# Mutating an antibody against cysteine synthase

The target is cysteine synthase from Bacillales: MLSKWLTSLEENGVKVETVIEKTELVEGDILNGSVYVTSLTEDEEDKIDYISLLVLCEELDGEFSIIGKHSFQLVGGIRSKDGEIIPFEIIPDERWVCGKDEQLIFQTTVVFLDGVEIEEKGVITYSAME

The starting antibody Fv, with heavy (HC) and light (LC) chains each numbered sequentially: VH: EVQLVQSGAEVKKPGASVKVSCKASGYTFTSYYIHWVRQAPGQGLEWIGGIDPKFGYTVYRRKFQGRVTMTADTSTSTVYMELSSLRSEDTAVYYCARELGLSALDVWGQGTLVTVSS VL: DVQVTQSPSSLSASVGDRVTITCRSSQSHNERIKNGFLSWYLHKPGKAPQLLIYEVSKRASGVPDRFSGSGSGTDFTLTISSLQPEDFATYYCMQDVLGVITFGQGTKVEIK

Predicted starting complex, target first:
């Protein structure tokens, strides 16, 4: 159990799960992971427009600043019960050092063809090296 | 010295396809998204889509989905945009542009005129 | 389903005038995100667009101080403090929402 499910979303007969190698990063690390997309039904066509991965800094008042992003569409949609696995890398920079009392958040957003948007957040950390 | 150099003008008939190239130089090709934007005569700028050259992942404007394909060749530092089933309203100047940081299109190609005439 | 609307669609001005162009986003997503992915471009016929302002208010390299950007939420402004002869062009705002880019319809700045 070396990977961690960071987010898991289920809507419109699809499940979207984001897995990362580690949630505690230090300067010099790359945020590596994969998005798993599976169809929970066999009779529905693909309904996903695109998937957006965001890195956010959450302030104490609950407001967010976007400091990283990665977005993509599924080529050909979900064609089998095996689903799709989409690897990704997001390279940190100095903006990933949030304030001491602020949280670094990873957000997966799924945007559907009908315009519905769903999202889920997971906590990650990034430390500068001394 | 960051540059994007596009292929030359194209004349096509309705129903054909066109493939425009955009060759990058002067920076690390795989580190930045490339976007395609067009302008039809008398119209504003219209975003078509973007590509992550490292992984080949794309996002397309919904109206182009199914007709557009973007690809990247890291060995030549070149992005391609192919638009199929051309119509007269696809007549436009097509630009590629590099995304700097978060959503700044800082370097643009010179543009490629695609003319679709019957 | 984001719409981006510029105002005005065109304007006439003289060299030296202060010019203000507004951009309004329909924004139907998370209201708690405070930084904007909004940028401004200058476009002249026969030339590629040129980045002026990014991240709402940051000037691109080589862009003169007379250009400034401001705004938050759904309302954004480009200001040209003293219009110069080379500034007669069409200006576009651009918003990025979750990796999907939308341009405003453009504002043509013409000599009076």
């Amino acid at each position: 159990m070396l990977s961690k499910w960071l987010t898991s979303l289920e809507e419109n007969g699809v499940k979207v799960e984001t897995v990362i190698e580690k949630t505690e990063l230090v300067e010099g690390d790359i945020l590596n992971g994969s998005v798993y997309v599976t169809s929970l039904t066999e009779d529905e066509e693909d309904k996903i427009d695109y998937i957006s991965l965001l890195v956010l800094c959450e302030e104490l008042d609950g407001e967010f600043s976007i400091i990283g992003k990665h977005s993509f569409q599924l080529v050909g949609g979900i064609r089998s019960k095996d689903g799709e696995i989409i690897p990704f890398e997001i390279i940190p920079d100095e903006r990933w050092v949030c304030g001491k009392d602020e949280q670094l958040i990873f957000q997966t957003t799924v945007v559907f063809l009908d315009g519905v948007e769903i999202e889920e957040k997971g906590v990650i950390t990034y430390s500068a090296m001394e | 010295e960051v540059q994007l150099v596009q292929s030359g003008a194209e004349v096509k008939k309705p129903g054909a396809s066109v493939k425009v190239s955009c060759k990058a130089s002067g920076y690390t090709f795989t580190s930045y998204y490339i976007h395609w934007v067009r302008q039809a005569p008398g119209q504003g700028l219209e975003w078509i889509g973007g590509i992550d050259p490292k992984f080949g992942y794309t996002v397309y404007r919904r109206k182009f989905q199914g007709r557009v394909t973007m690809t990247a060749d890291t060995s030549t530092s070149t992005v391609y945009m192919e638009l199929s089933s051309l119509r007269s309203e696809d007549t436009a100047v097509y630009y590629c542009a590099r995304e700097l940081g978060l959503s700044a299109l800082d370097v643009w190609g010179q543009g490629t005129l695609v003319t679709v005439s019957s | 389903d984001v719409q981006v609307t510029q105002s005005p669609s065109s304007l006439s001005a003289s060299v030296g005038d202060r010019v203000t162009i507004t951009c309004r986003s329909s924004q139907s997503h998370n209201e708690r995100i405070k930084n904007g992915f909004l940028s401004w471009y200058l476009h002249k016929p026969g030339k590629a667009p040129q980045l002026l302002i990014y991240e709402v208010s940051k000037r691109a390299s080589g862009v003169p101080d007379r250009f400034s950007g401001s705004g938050s939420g759904t309302d954004f402004t480009l200001t040209i403090s003293s219009l110069q002869p080379e500034d007669f062009a069409t200006y576009y705002c651009m918003q990025d929402v979750l990796g999907v880019i939308t341009f405003g319809q453009g504002t043509k700045v013409e000599i009076k």

All structures and binding effects described here are computed predictions, not laboratory measurements.

## 1. What does LC R32G do?

Predicted binding stays about the same, so the starting design remains the running best. Glycine gives up the packing of LC Arg32 against target Phe64 but keeps their backbone hydrogen bond, which needs no side chain.

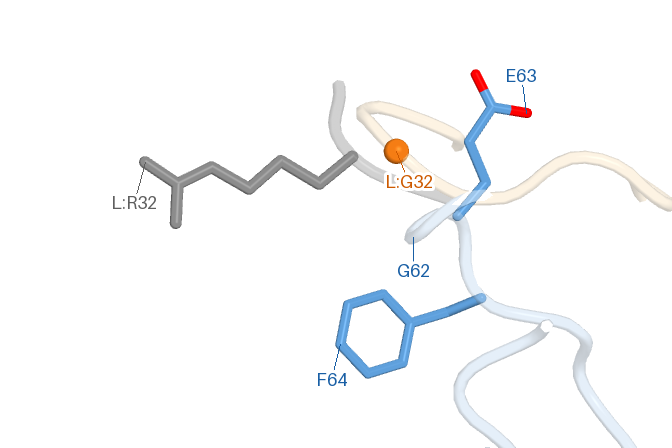
LC R32G beside target Gly62, Glu63 and Phe64, with old side chains gray, new ones orange and target residues blue. Here and below, any dashes link polar atoms that lie close in one sampled model; only those that persist from model to model count as bonds in the text.

## 2. What about HC K54S with LC R32Q?

The calculation has no real preference, and neither mutation is kept. HC Ser54 loses lysine's salt bridge to target Glu89, while LC Gln32 preserves the contacts with target Phe64. That bridge appears dispensable here.

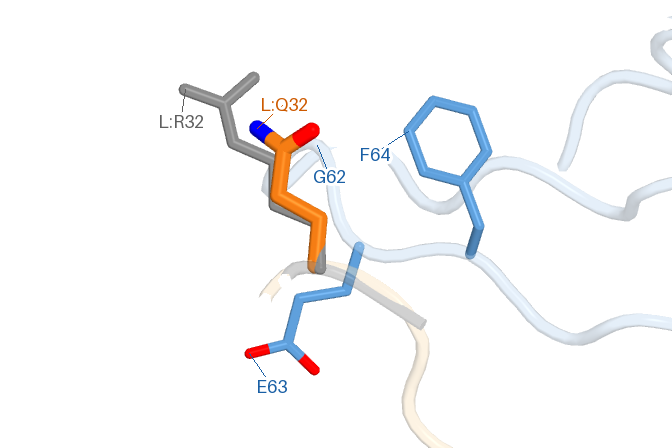
LC R32Q beside target Gly62, Glu63 and Phe64.

## 3. How does LC F37L fare?

It is predicted to boost binding and becomes the running best. In CDR-L1, leucine rests against target Ile66 and Lys69, just as phenylalanine does. A smaller, branched hydrophobic group may fit there more comfortably, though the contacts alone do not explain the gain.

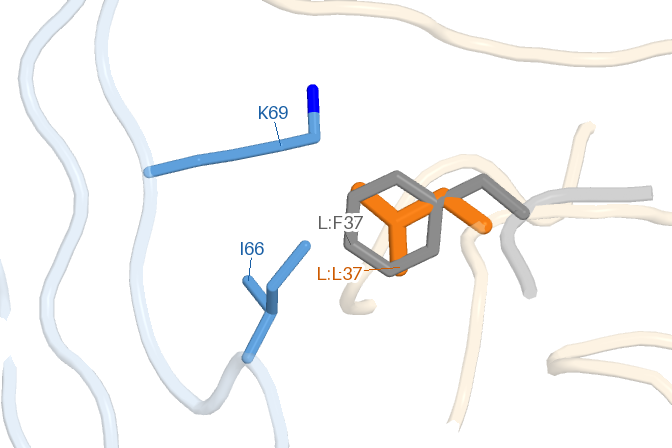
LC F37L with target Ile66 and Lys69.

## 4. What happens with HC L102G?

The calculation disfavors it, so leucine stays. From CDR-H3, HC Leu102 covers target Ile66, Ile67, Gly68, Lys69 and Arg95, whereas glycine only grazes Lys69. Losing that broad nonpolar surface probably outweighs the new hydrogen bonds elsewhere, including one from the HC Gly101 backbone to target Arg95.

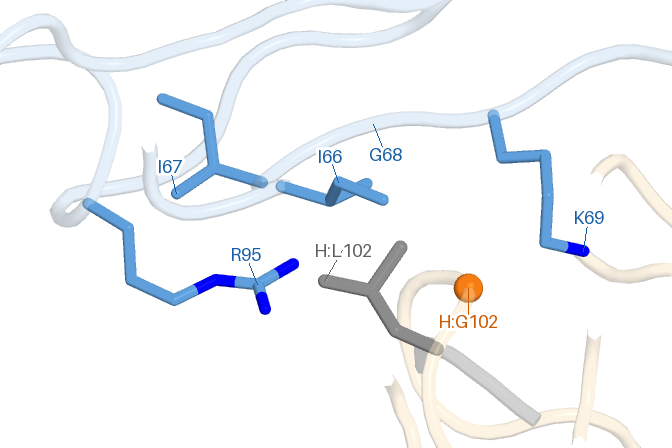
HC L102G with target Ile66 through Lys69 and Arg95.

## 5. What comes of LC G36D with LC V97I?

This pair is favored by the calculation and joins the running best. LC position 36 makes no lasting target contact before or after, and LC position 97 still only brushes target Tyr50. LC Glu31 newly meets target Phe64, suggesting an indirect effect on loop shape that cannot be assigned to either mutation.

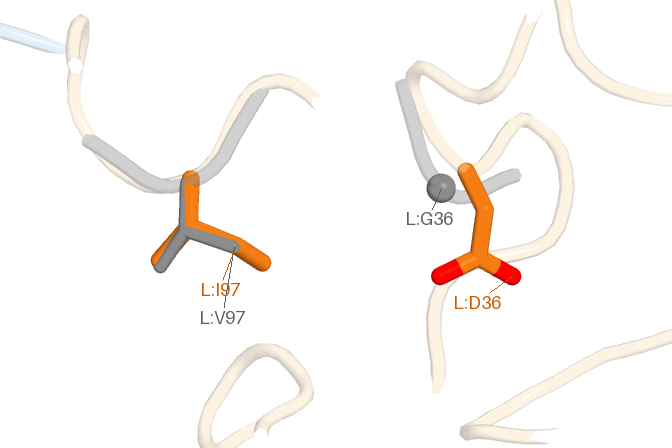
LC G36D and V97I, with no target residue close enough to draw.

## 6. How about HC Y33S with HC S103Y?

Predicted binding hardly moves, and the pair is set aside. HC Ser33 loses tyrosine's hydrogen bond to target His70, while HC position 103 trades a faint contact with target Lys69 for packing against target Arg95. Loss and gain may cancel.

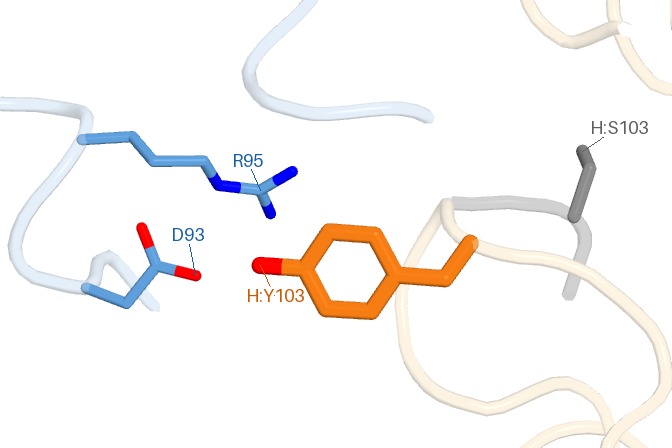
HC S103Y near target Asp93 and Arg95, with the old binder overlaid on the new pose.

## 7. What follows from LC D96Y?

This mutation is predicted to diminish binding and is dropped. In CDR-L3, LC Asp96 forms a salt bridge with target Lys69. Tyrosine can lie against the lysine but cannot balance its charge, which likely explains the setback.

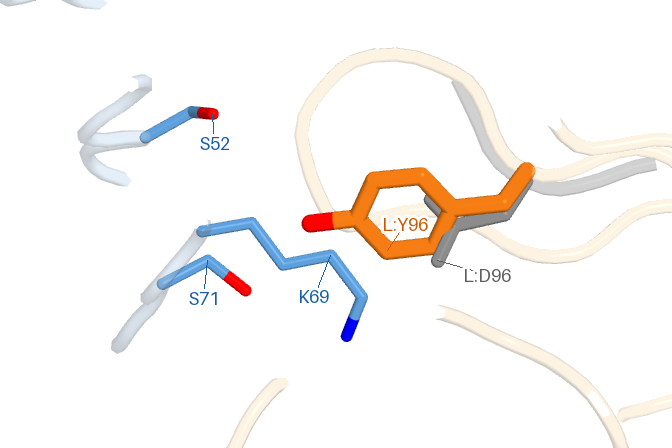
LC D96Y with target Ser52, Lys69 and Ser71.

## 8. Do HC L100Y and HC A104G matter?

The calculation rates this variant level with the running best, which stands. Neither CDR-H3 position holds a steady target contact before or after, which may be why the size changes are tolerated.

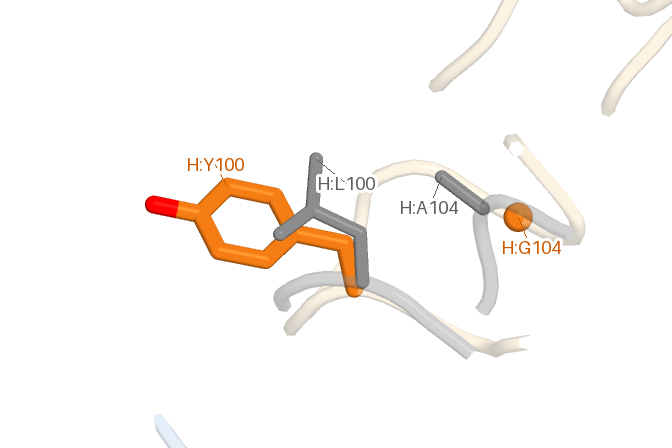
HC L100Y and A104G, with no target residue close enough to draw.

## 9. What do LC E31K and LC R32N change?

Predicted binding is essentially unchanged, and neither is kept. Replacing LC Glu31 removes packing with target Phe64 and a salt bridge to target Lys121, but also a possible repulsion from target Glu119, so the effects may offset. LC Asn32 lets go of target Glu63 while retaining the backbone bond to Phe64.

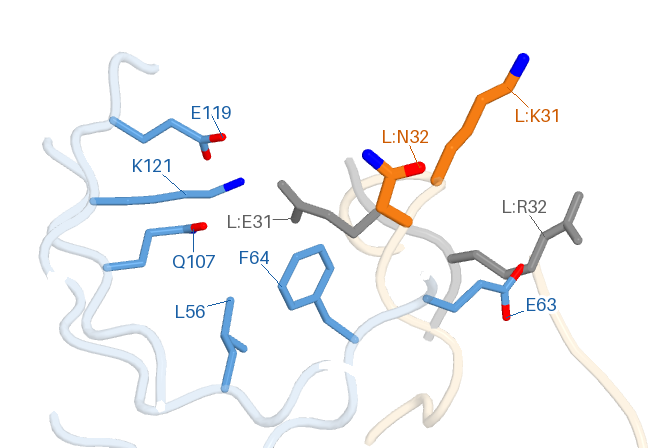
LC E31K and R32N near target Glu63, Phe64, Glu119 and Lys121.

## 10. How do HC S103Y and LC Q27K compare?

They are neither favored nor disfavored by the calculation, so the running best holds. LC Lys27 turns glutamine's glancing contact with target Glu117 into a salt bridge, and HC Tyr103 skims target Arg95 instead of Lys69. An extra charge pair need not help, perhaps because water competes for both partners.

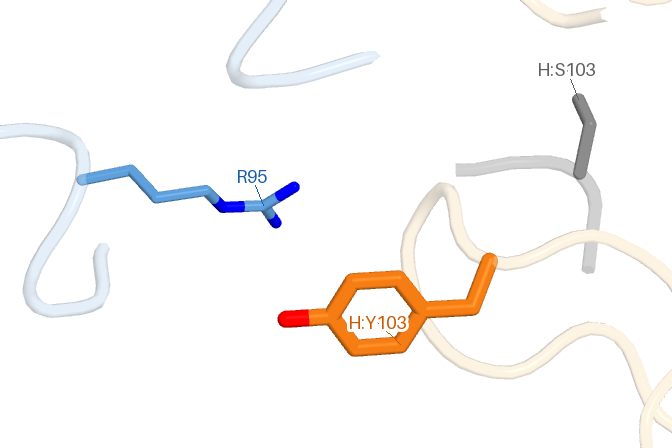
HC S103Y near target Arg95, with the old binder overlaid on the new pose.

## 11. What about HC K54Y with LC K34L?

Modelled binding stays level, and both lysines remain. The variant gives up salt bridges from HC Lys54 to target Glu89 and from LC Lys34 to target Asp61. LC Leu34 still touches target Glu59 and bonds to the backbone of target Phe64, which may matter more than charge.

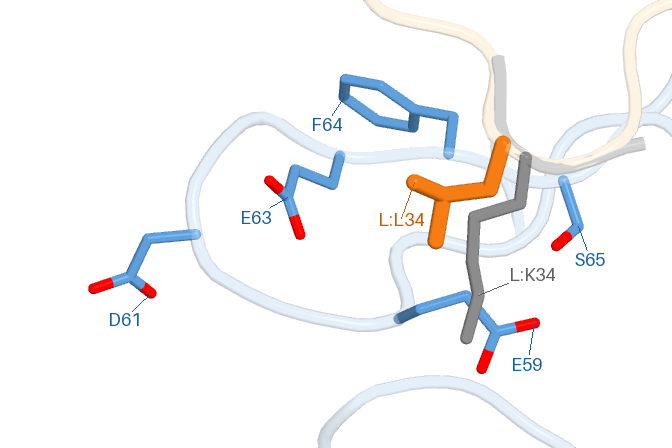
LC K34L with target Glu59, Asp61, Glu63 and Phe64.

## 12. What happens with HC T58R and LC L37H?

Together they are predicted to diminish binding sharply, and both are discarded. HC Arg58 keeps threonine's backbone bond to target Gln73. LC His37 still touches target Ile66 and adds a hydrogen bond to its backbone, but loses leucine's packing with target Lys69. A polar ring may suit this spot poorly, although the arginine could also be responsible.

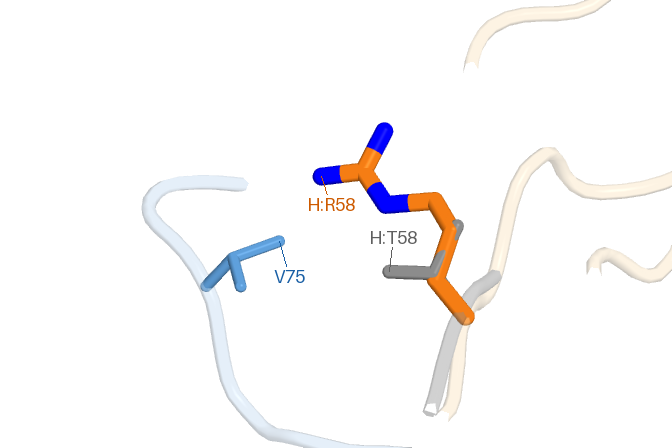
HC T58R near target Val75.

## 13. How do HC Y33H and LC H29W fare?

The calculation sees little difference, so neither carries forward. LC Trp29 keeps histidine's contact with target Ile66 and also reaches target Leu54, while HC His33 loses the hydrogen bond to target His70. The extra hydrophobic contact may merely compensate for losses elsewhere.

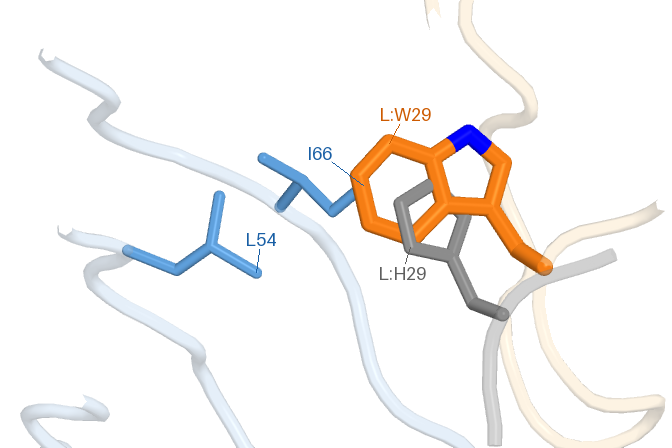
LC H29W with target Leu54 and Ile66.

## 14. What comes of HC Y33L with HC V59I?

Predicted binding is much as before, and the running best stands. HC Leu33 cannot make tyrosine's hydrogen bond to target His70. HC Ile59 stays against target Gln73 but exchanges target Ser71 and Phe72 for Tyr50, apparently moving the packing without improving it.

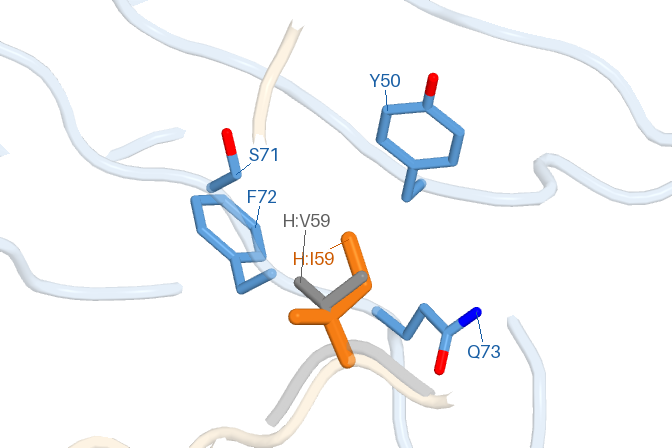
HC V59I with target Tyr50, Ser71, Phe72 and Gln73.

## 15. What does LC N35Q do?

It leaves computed binding about even and is not adopted. LC Asn35 lies against target Ser65 and Ile66 and bonds to the latter's backbone, and the longer glutamine loses all of this. A new contact between LC Ile33 and target Leu56 may compensate, but the tolerance is largely unexplained.

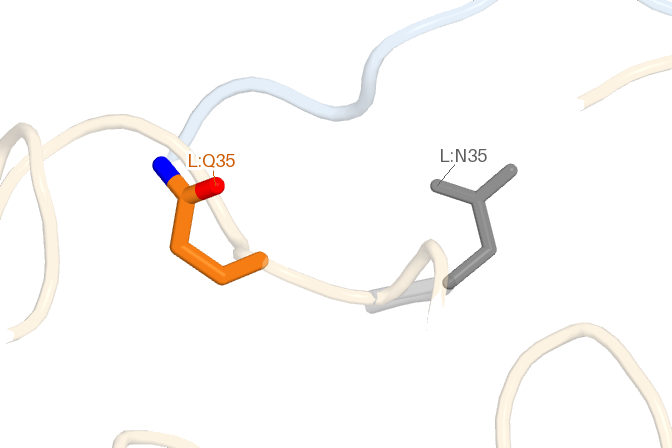
LC N35Q, with the old binder overlaid on the new pose and no target residue close enough to draw.

## 16. Do LC V56T and LC K58N matter?

The pair is predicted to boost binding and enters the running best. In CDR-L2, LC Lys58 sits near target Arg95, another positive charge, and neutral asparagine removes that pairing. Neither new residue steadily touches the target. Relief of repulsion is plausible but unproven: the mutations come together, and variants 6 and 10 lose the same pairing without a net gain.

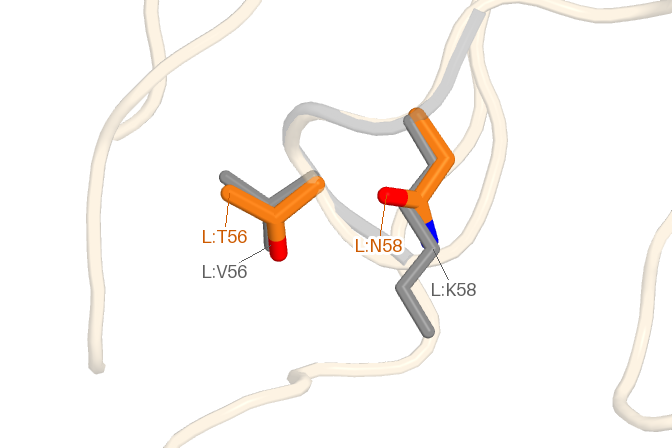
LC V56T and K58N, with no target residue close enough to draw.

## 17. How about LC H29F with LC K34Q?

This variant is disfavored by the calculation and is dropped. LC Phe29 loses histidine's contact with target Ile66, while LC Gln34 shifts from target Glu59 to Glu63 and keeps the backbone bond to Phe64. The tolerated LC Trp29 and Leu34 preserve the Ile66 and Glu59 contacts, so either loss could matter, as could HC Arg62 leaving target Leu113.

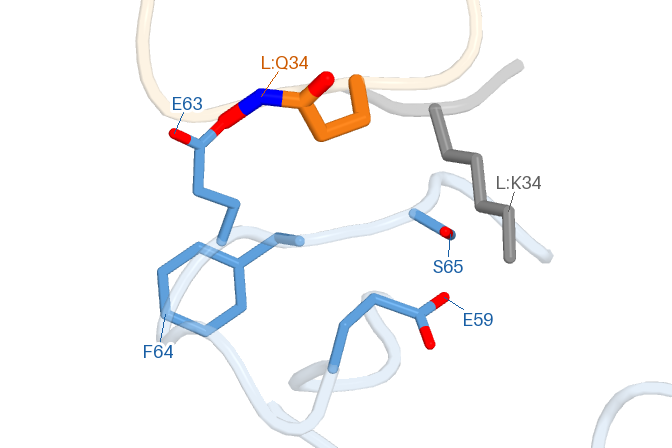
LC K34Q with target Glu59, Glu63, Phe64 and Ser65.

## The resulting design

The overall best is variant 16, which carries LC G36D, F37L, V56T, K58N and V97I and is strongly favored by the calculation over the start.

Its sequence is: VH: EVQLVQSGAEVKKPGASVKVSCKASGYTFTSYYIHWVRQAPGQGLEWIGGIDPKFGYTVYRRKFQGRVTMTADTSTSTVYMELSSLRSEDTAVYYCARELGLSALDVWGQGTLVTVSS VL: DVQVTQSPSSLSASVGDRVTITCRSSQSHNERIKNDLLSWYLHKPGKAPQLLIYETSNRASGVPDRFSGSGSGTDFTLTISSLQPEDFATYYCMQDILGVITFGQGTKVEIK

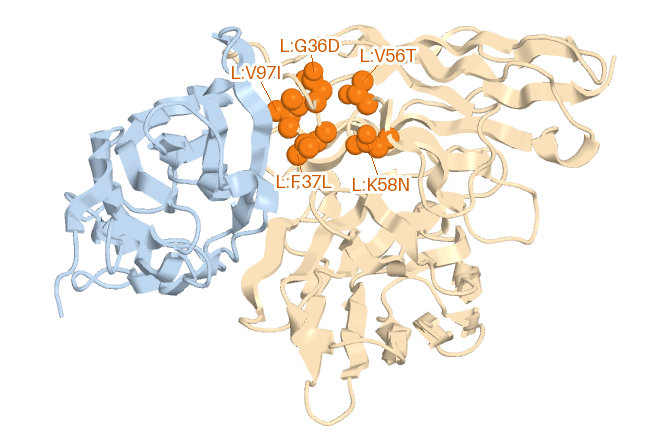
The final complex, with the target pale blue, the binder pale orange and side chains that differ from the start as orange spheres.

## What does this target want from a binder?

The predictions favor nonpolar cover over target Ile66 through Lys69, supplied by HC Leu102 and LC Leu37, with LC His29 and Ile33 also against Ile66. They favor acidic partners for target Lys69: LC Asp96 and, though never mutated, HC Glu99.

On either side, backbone hydrogen bonds join LC positions 32 and 34 to target Phe64, and HC position 58 to target Gln73. These survive side-chain changes, but do not guarantee a favorable prediction. Salt bridges to target Glu89 and Glu117 appear optional, and a neutral LC position 58 may suit target Arg95.

The predictions argue most directly against stripping away the HC Leu102 side chain or trading the charge of LC Asp96 for an aromatic ring. They also disfavor LC H29F with K34Q and, most strongly, HC T58R with LC L37H.